# Designing a minibinder against a Sphingomonas antitoxin

The target is an antitoxin from Sphingomonas, possibly just one domain of the protein.

Target sequence: MQSISISEARANMKALVDRVVADKAPVAITRQKGEGAVLISESEWASIEETLYLLQSPANARELLASIAELDAGKGSERDLIEP

Starting design, a 93-residue minibinder: SNNGFMAQGNKFAQSIMSRGLTLYAQSLKKEGKSDKETEEIMSDIEEAVMKAENPEEFEAAIRKIAKKHGLEDNELIYLLPELFKKLYALFGQ

Here is the predicted structure of the unmutated complex.
């Protein structure tokens, strides 16, 4: 993971955010003293949250998989969803 | 173990993975596993998380753990390798 100083981040914040979003690669922001931070794009964070959401709801994940199995069985009945 | 991605890894990756493991453990209890069964399963998973150097190693370990514990049809266990892969892609440089 690339890192930059907080002074550099402050001076180049828009470009830094644009780069993190474009590259889909987080950047560590470091300070001379104290804890740093990590800048991550919204889309990469949303992808992580989606996986955690599915883990929080075993009933919802199970229901989704049952619905997928029903669609696959219907698909195997050789029905054309669009009439010729 | 000292070479594992999570063992050497970024605190953010470790925190997120730990949350995923906690959620999975809760799912096992909701499905009727005892506390003892859950602890045995999670101990194996946690060891695999700390030892795996890449997503392929972790996925292979999860498949073995699933077979060992009769969880091959448990859909949620395979979300753990997916989470690991996402964290590896983001933080594993």

The site centers on a helical stretch of the target that includes E44, I48, T51, L52 and L55, with M1, P26 and V38 alongside. The binder meets it with helices 1 and 4. Every structure here, and every gain, loss or tie, is a computational estimate rather than a measurement.

All edits are to the binder and are made on the running best, initially the starting design.

## Trial 1: E to V at position 75, Q to P at position 93

How would these edits change the binder's engagement with the target?

Result: Predicted engagement is about the same, and neither edit is kept. In helix 4, V75 rests against target L65, which the glutamate only grazed. In the terminal loop, P93 gives up a faint contact with target M1.

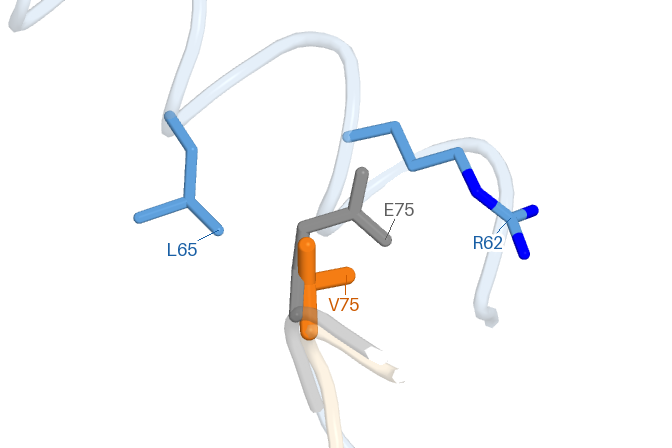
E to V at position 75 near target R62 and L65, with the old side chain gray, the new one orange and target residues blue. Here and below, any dashes link polar atoms that lie close in one sampled model; some don't hold up in repeat predictions, and the text doesn't count them.

## Trial 2: F to I at position 12, E to V at position 75

Would this pair make the binder better?

Result: Probably not; it looks unchanged, so the starting design stays. In helix 1, I12 preserves the phenylalanine's hydrophobic contact with target V38. V75 again meets target L65 without evident benefit.

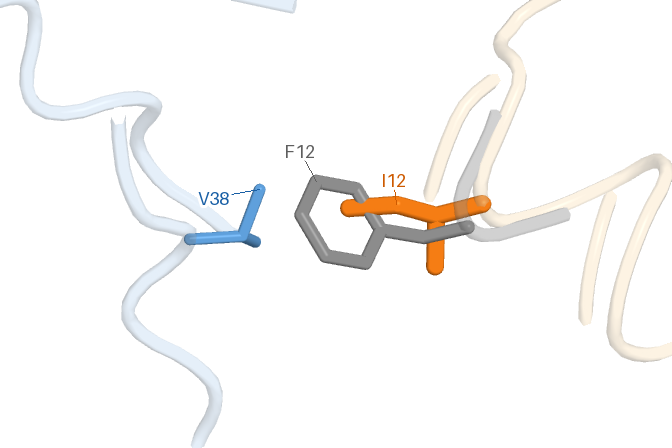
F to I at position 12, beside target V38.

## Trial 3: R to M at position 19, L to E at position 83

Is this a gain-of-affinity pair?

Result: No, predicted affinity falls sharply, and the pair is dropped. M19 in helix 1 firms up the arginine's marginal contact with target L52. E83 in helix 4 touches target T51 as leucine did, but brings a charge to a largely nonpolar surface. The cost of shielding that charge from water may explain the loss.

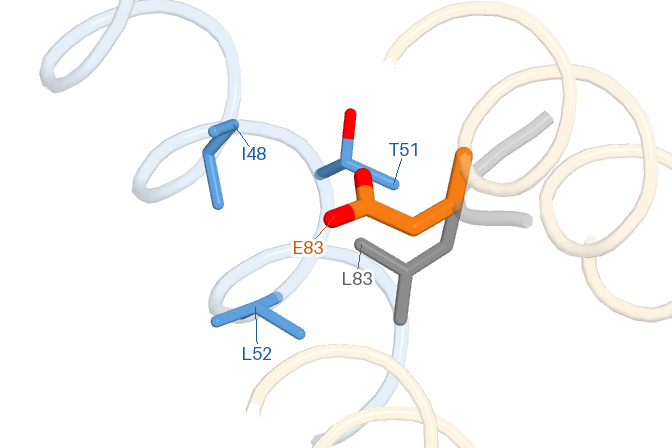
L to E at position 83, with target I48, T51 and L52.

## Trial 4: S to W at position 27, E to W at position 75

Does this variant lose affinity for the target?

Result: Yes, affinity is predicted to fall, so it is set aside. W27 in helix 1 lies against target P58 and W75 against target L65, both barely reached before. These closer contacts do not explain the decline.

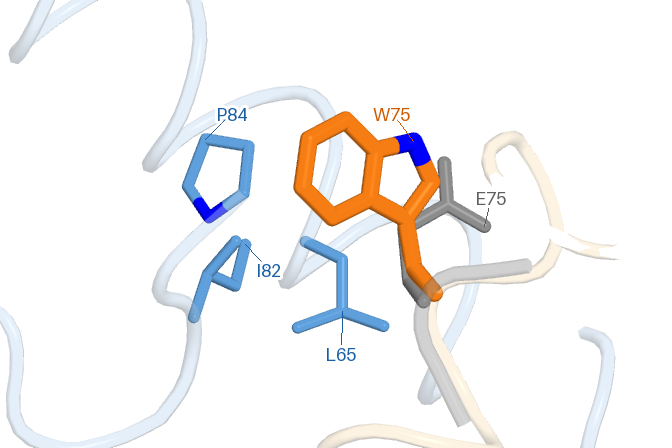
E to W at position 75, with target L65, I82 and P84.

## Trial 5: L to Y at position 90, F to I at position 91

Is this variant worse at binding than the running best?

Result: No, it is predicted to be better and becomes the running best. Near the end of helix 4, Y90 keeps the leucine's contacts with target P26, E44 and I48, adds I40 and hydrogen-bonds to E44. I91 loses the phenylalanine's contact with target P26 but stays against M1, now with a hydrogen bond between their backbones.

Binder K86 trades hydrogen bonds to the target's S47 backbone and T51 for a salt bridge with E44. Tyrosine plausibly suits this patch by offering a ring to its nonpolar residues and a hydroxyl to its acid, though either edit could contribute.

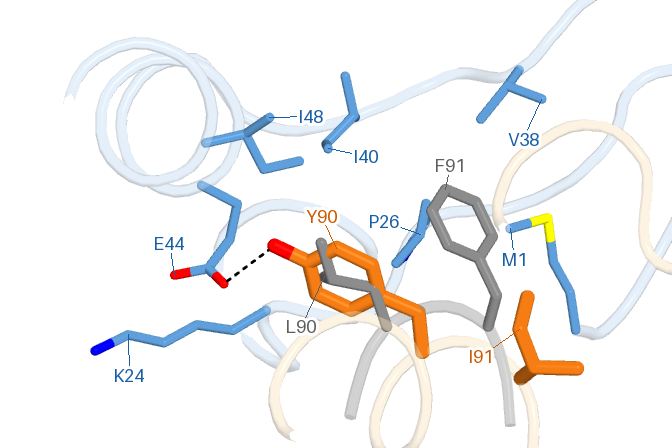
L to Y at position 90 and F to I at position 91, with target M1, P26, I40, E44 and I48.

## Trial 6: E to P at position 75, L to A at position 76

What is the net effect on binding when the running best takes these edits?

Result: A net gain is predicted, and both edits are carried forward. P75 nestles against target A61, R62 and L65, where the glutamate had no lasting contact. A76 gives up the leucine's contact with target P58 and just brushes L54 and L55.

Binder S27 gains a hydrogen bond to the backbone of target L55, while binder L23 loses touch with that residue. Compact side chains in helix 4 may let this end of the interface settle differently.

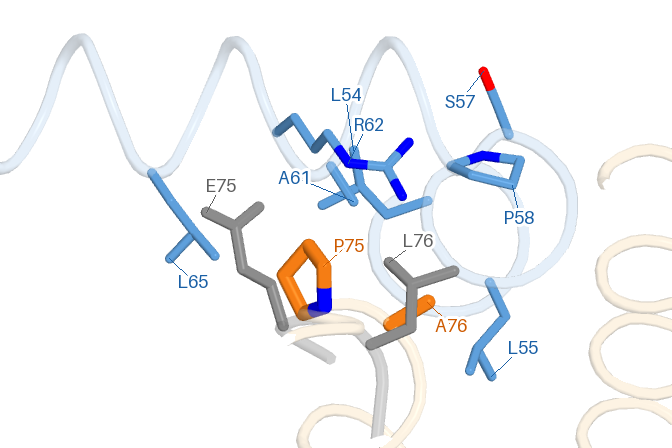
E to P at position 75 and L to A at position 76, with target L54, L55, P58, A61, R62 and L65.

## Trial 7: F to W at position 12, Q to M at position 93

How would these edits alter engagement with the target?

Result: They leave modelled engagement about level and are not kept. F12 now touches target M1, V38 and W45; the larger W12 exchanges W45 for P26 and I40, perhaps an even trade. M93 loses the glutamine's slight contact with target Q2.

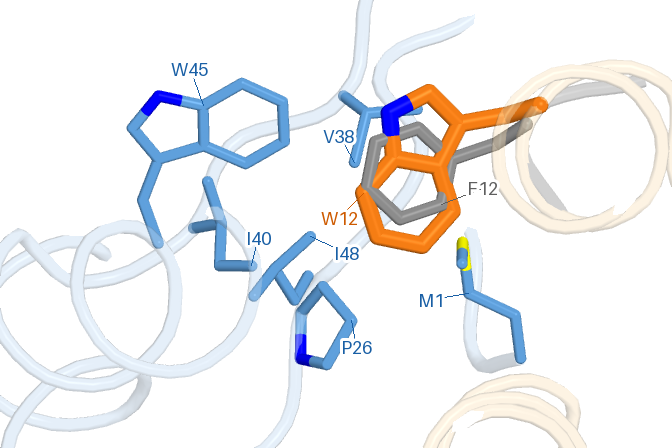
F to W at position 12, with target M1, P26, V38, I40 and W45.

## Trial 8: Y to K at position 24, Y to F at position 90

Would these edits improve the binder?

Result: Probably not; it looks far worse, and they are discarded. K24 in helix 1 hardly reaches target L55, which the tyrosine lay against. F90 keeps the ring contacts but has no hydroxyl to bond with target E44, and binder K86 loses its salt bridge there too. Either edit could be responsible.

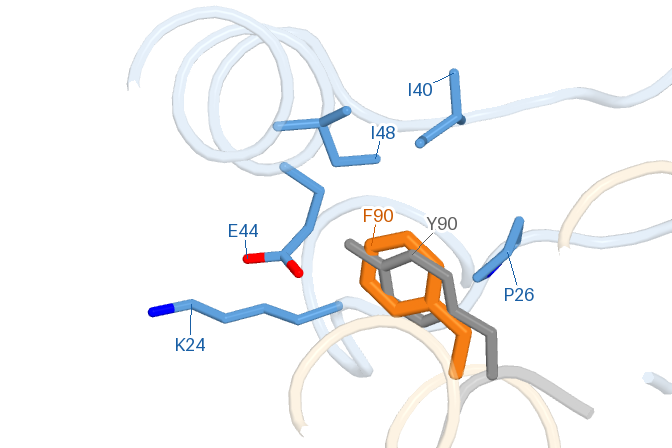
Y to F at position 90, with target P26, I40, E44 and I48.

## Trial 9: E to S at position 40, P to E at position 75

Do these substitutions gain affinity?

Result: No, predicted affinity is essentially unchanged, so the running best stands. Binder position 40, in helix 2, stays clear of the target either way. E75 replaces the proline's contacts with a mere brush against target R62. The tie suggests that proline is dispensable and that A76 may account for much of the gain in trial 6.

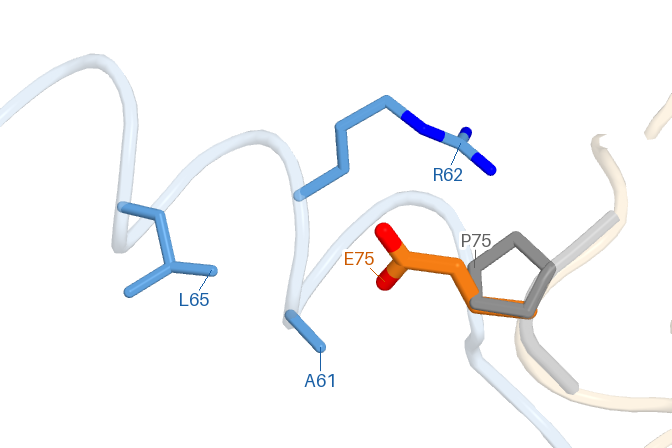
P to E at position 75, with target A61, R62 and L65.

## Trial 10: L to W at position 80, Y to D at position 90

Does this variant lose affinity?

Result: Yes, the predicted loss is large, and it is dropped. W80 in helix 4 touches target L55 as leucine did. D90 loses the tyrosine's contacts with target I40 and I48 and puts a negative charge beside E44. The hydrogen bond and binder K86's salt bridge both vanish, so repulsion and lost packing are likely causes.

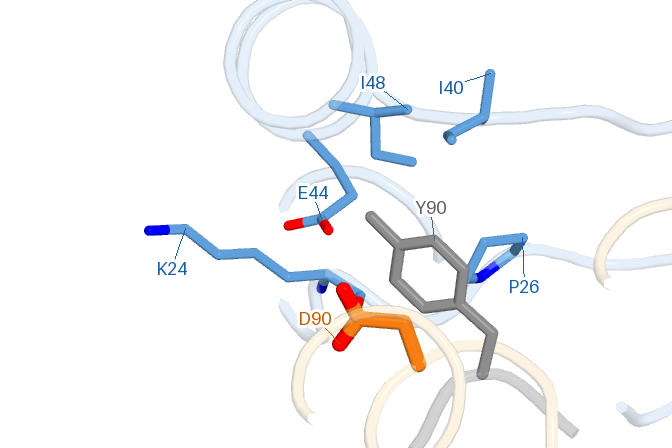
Y to D at position 90, with target P26, I40, E44 and I48.

## Trial 11: F to M at position 12, K to Y at position 30

Does this variant bind less well than the running best?

Result: Yes, it is predicted to be worse and is not kept. M12 retains target M1 and V38 but loses W45. In helix 1, Y30 makes no stable contact, whereas the lysine hydrogen-bonded to the backbone of target Q56. Both losses may matter.

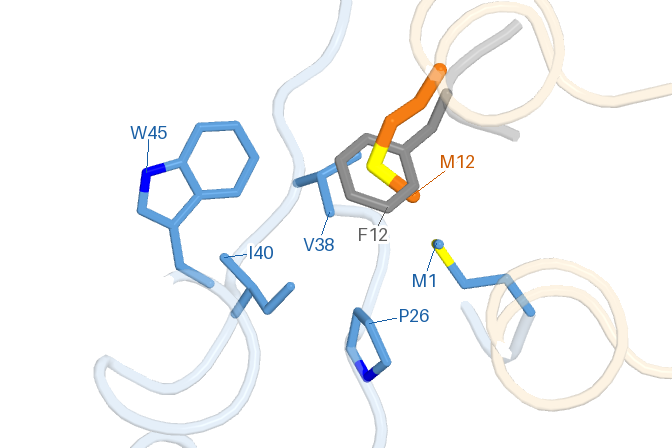
F to M at position 12, with target M1, V38 and W45.

## Trial 12: F to H at position 12, Y to F at position 90

What is the net effect of this pair on binding?

Result: A large net loss is predicted, leaving the running best in place. The smaller, more polar H12 keeps target V38 but loses M1 and W45. F90 again cannot hydrogen-bond to target E44, and binder K86 again loses its salt bridge. This repeat points toward the tyrosine hydroxyl, although H12 may share the blame.

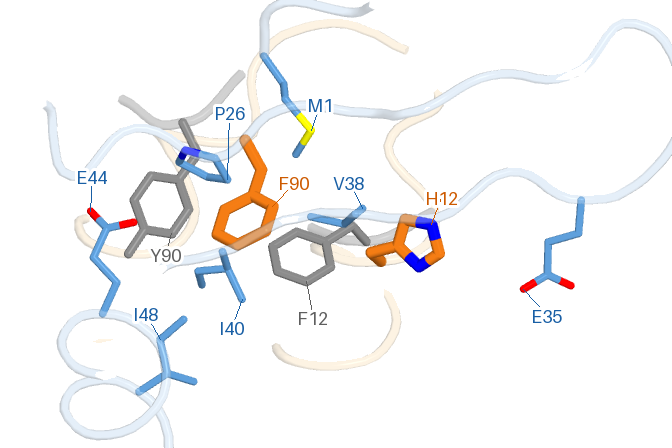
Y to F at position 90 and F to H at position 12, with target M1, P26, V38, I40, E44 and I48.

## Trial 13: G to Y at position 20, L to N at position 23

How would these helix 1 edits change engagement?

Result: They greatly weaken predicted engagement and are discarded. The glycine only skimmed target L52 and L55; Y20 presses against those, T51 and I48, and hydrogen-bonds to the I48 backbone. N23 swaps the leucine's packing against target L52 and Q56 for a hydrogen bond to Q56.

Binder S27 loses its bond to target L55, and binder L83 leaves target T51. The new ring may wedge the surfaces apart.

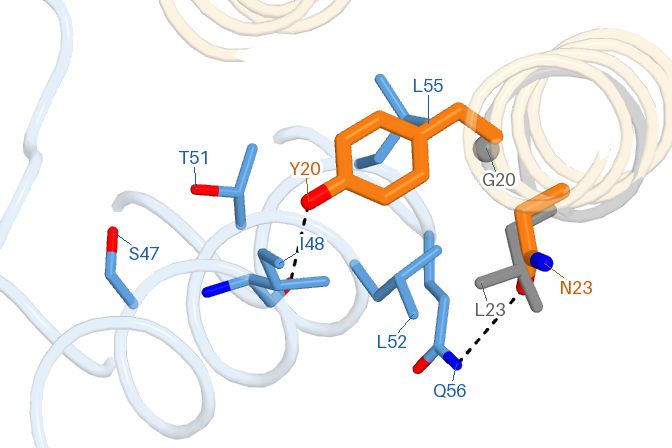
G to Y at position 20 and L to N at position 23, with target I48, T51, L52, L55 and Q56.

## Trial 14: L to F at position 79, L to I at position 80

Would this pair make a better binder?

Result: Probably not; it looks comparable and is not adopted. In helix 4, F79 keeps the leucine's contacts with target L54 and L55 and adds A61, while I80 draws back from L55. Binder S27 loses its bond to L55 here too, yet without an evident penalty. Gains and losses in this hydrophobic patch may cancel.

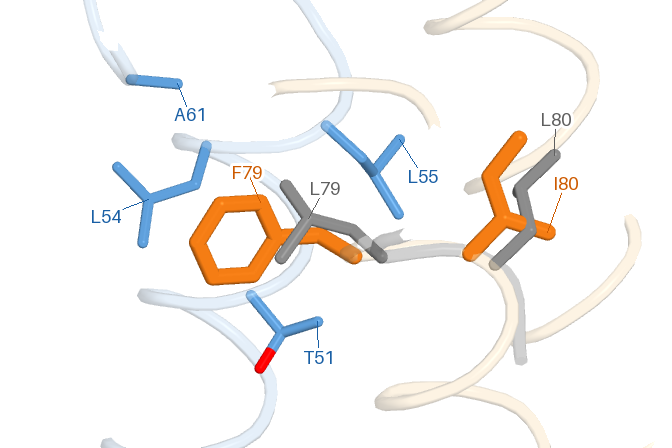
L to F at position 79 and L to I at position 80, with target T51, L54, L55 and A61.

## Trial 15: N to F at position 10, Y to M at position 90

Do these substitutions raise affinity?

Result: No, they sharply reduce predicted affinity and are dropped. F10, in a loop, loses the asparagine's faint contact with target M1. M90 touches target M1, P26 and I48 but gives up I40 and the hydrogen bond to E44. Binder K86 also leaves E44, suggesting that hydrophobic contact alone is insufficient here.

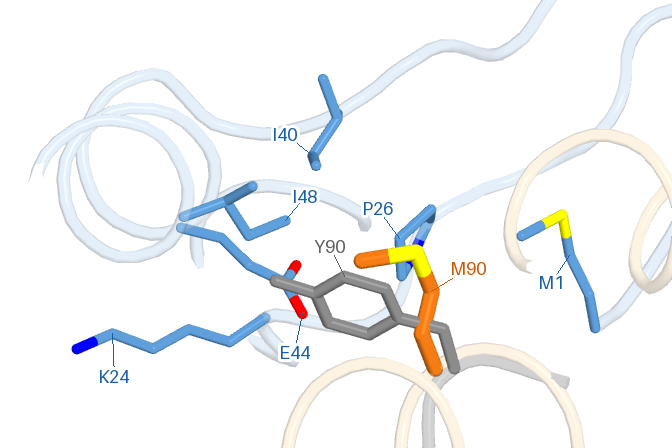
Y to M at position 90, with target M1, P26, I40, E44 and I48.

## Trial 16: R to K at position 19, K to R at position 30

Does this variant give up affinity?

Result: No, predicted affinity is preserved, and the running best stays. K19 lies against target L52 as the arginine now does, and R30 keeps the lysine's hydrogen bond to the backbone of target Q56. Either long, basic side chain seems adequate at each position.

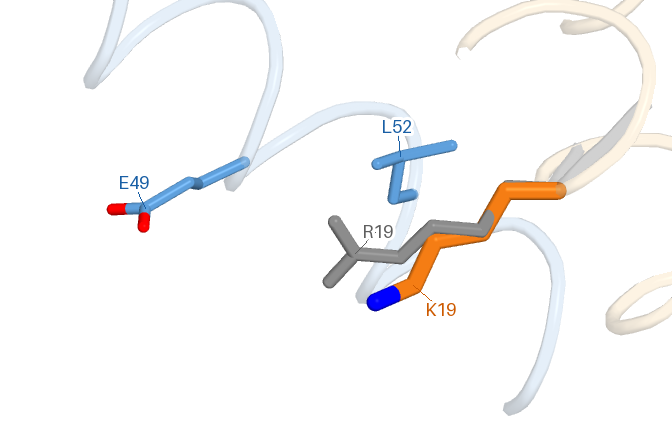
R to K at position 19, with target E49 and L52.

## Trial 17: F to M at position 12, E to Q at position 31

Is this variant a poorer binder than the running best?

Result: Yes, it is predicted to be far worse and is set aside. M12 keeps target V38 but loses M1 and W45. Q31 in helix 1 still touches target P58 but lacks the charge for the glutamate's salt bridge with R62. Binder K86's bridge to target E44 also disappears. The drop exceeds that in trial 11, hinting that the charge at position 31 matters.

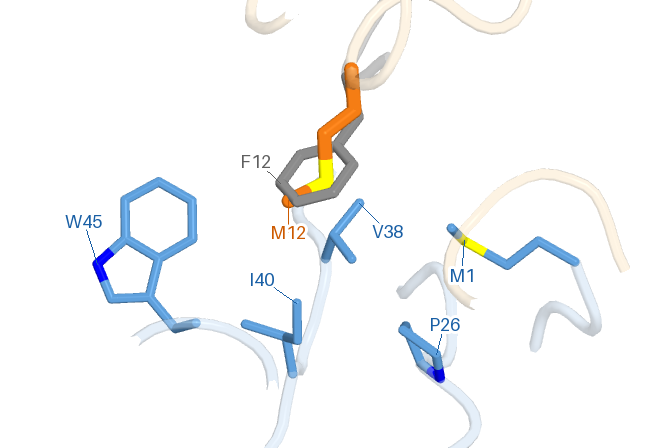
F to M at position 12, with target M1, V38 and W45.

## Trial 18: Y to W at position 90, G to I at position 92

What net effect do these edits have on binding?

Result: Essentially none is predicted, so they are not kept. Like tyrosine, W90 covers target P26, I40 and I48 and hydrogen-bonds to E44, presumably through its ring NH. I92, in helix 4, loses the glycine's slight contact with target M1. The tie supports a preference for an aromatic hydrogen-bond donor at position 90.

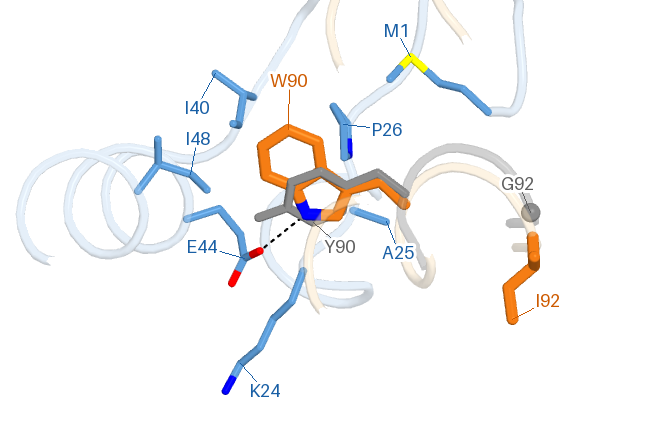
Y to W at position 90 and G to I at position 92, with target M1, P26, I40, E44 and I48.

## Trial 19: G to I at position 20, G to L at position 92

How would replacing these glycines change engagement?

Result: Predicted engagement weakens greatly, and the edits are discarded. I20 pushes against target T51, L52 and L55, where glycine made little contact, while L92 still only grazes target M1. The binder shifts, and its S27 loses contact with target L55, Q56 and P58. As in trial 13, bulk at position 20 seems to disrupt the fit.

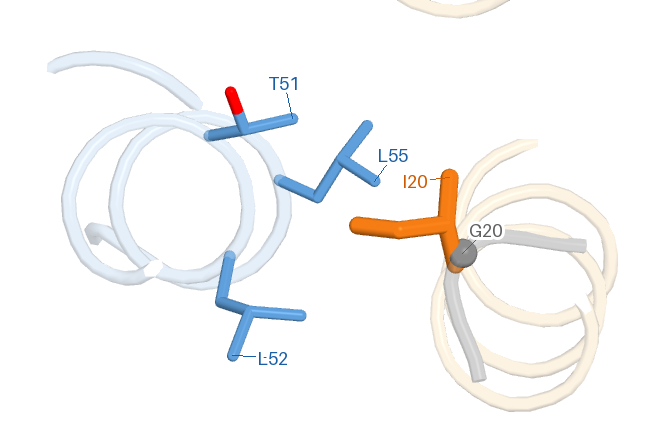
G to I at position 20, with target T51, L52 and L55 and the old binder laid onto the new pose.

## What this target wants from a binder

The overall best is the design from trial 6, carrying P75, A76, Y90 and I91. It is predicted to bind far better than the starting design, with a confidently modelled interface.

Final design: SNNGFMAQGNKFAQSIMSRGLTLYAQSLKKEGKSDKETEEIMSDIEEAVMKAENPEEFEAAIRKIAKKHGLEDNPAIYLLPELFKKLYAYIGQ

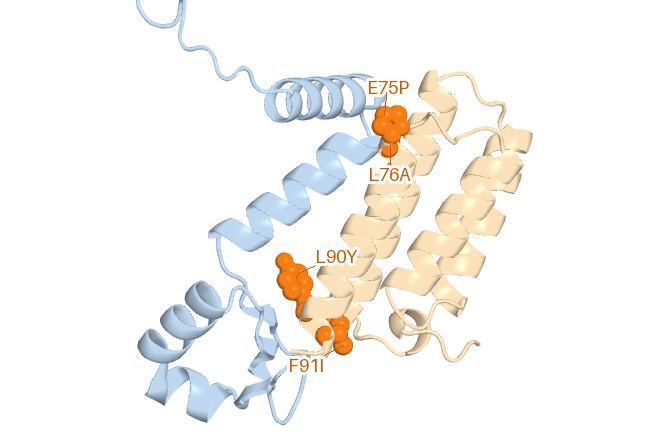
The final complex, with the target pale blue, the binder pale orange and side chains that differ from the start as orange spheres.

The predictions favor an aromatic hydrogen-bond donor, Y or W, at binder position 90, covering target P26, I40 and I48 and bonding to E44. Binder K86 supports it with a salt bridge to E44, and I91 lies against target M1.

They also favor a hydrophobic face of binder I16, L23, Y24, L79, L80 and L83 along the target helix from I48 to L55, with G20 leaving room for it. At position 12, F or W fares best in the later designs. Near target Q56 and R62, the favored binder residues are K or R at 30 and E at 31, with a small A76 nearby. Position 75 appears tolerant.

The predictions argue against bulk at binder position 20, acids at 83 or 90, and losing the donor at 90. Because every edit came paired, each preference remains an inference.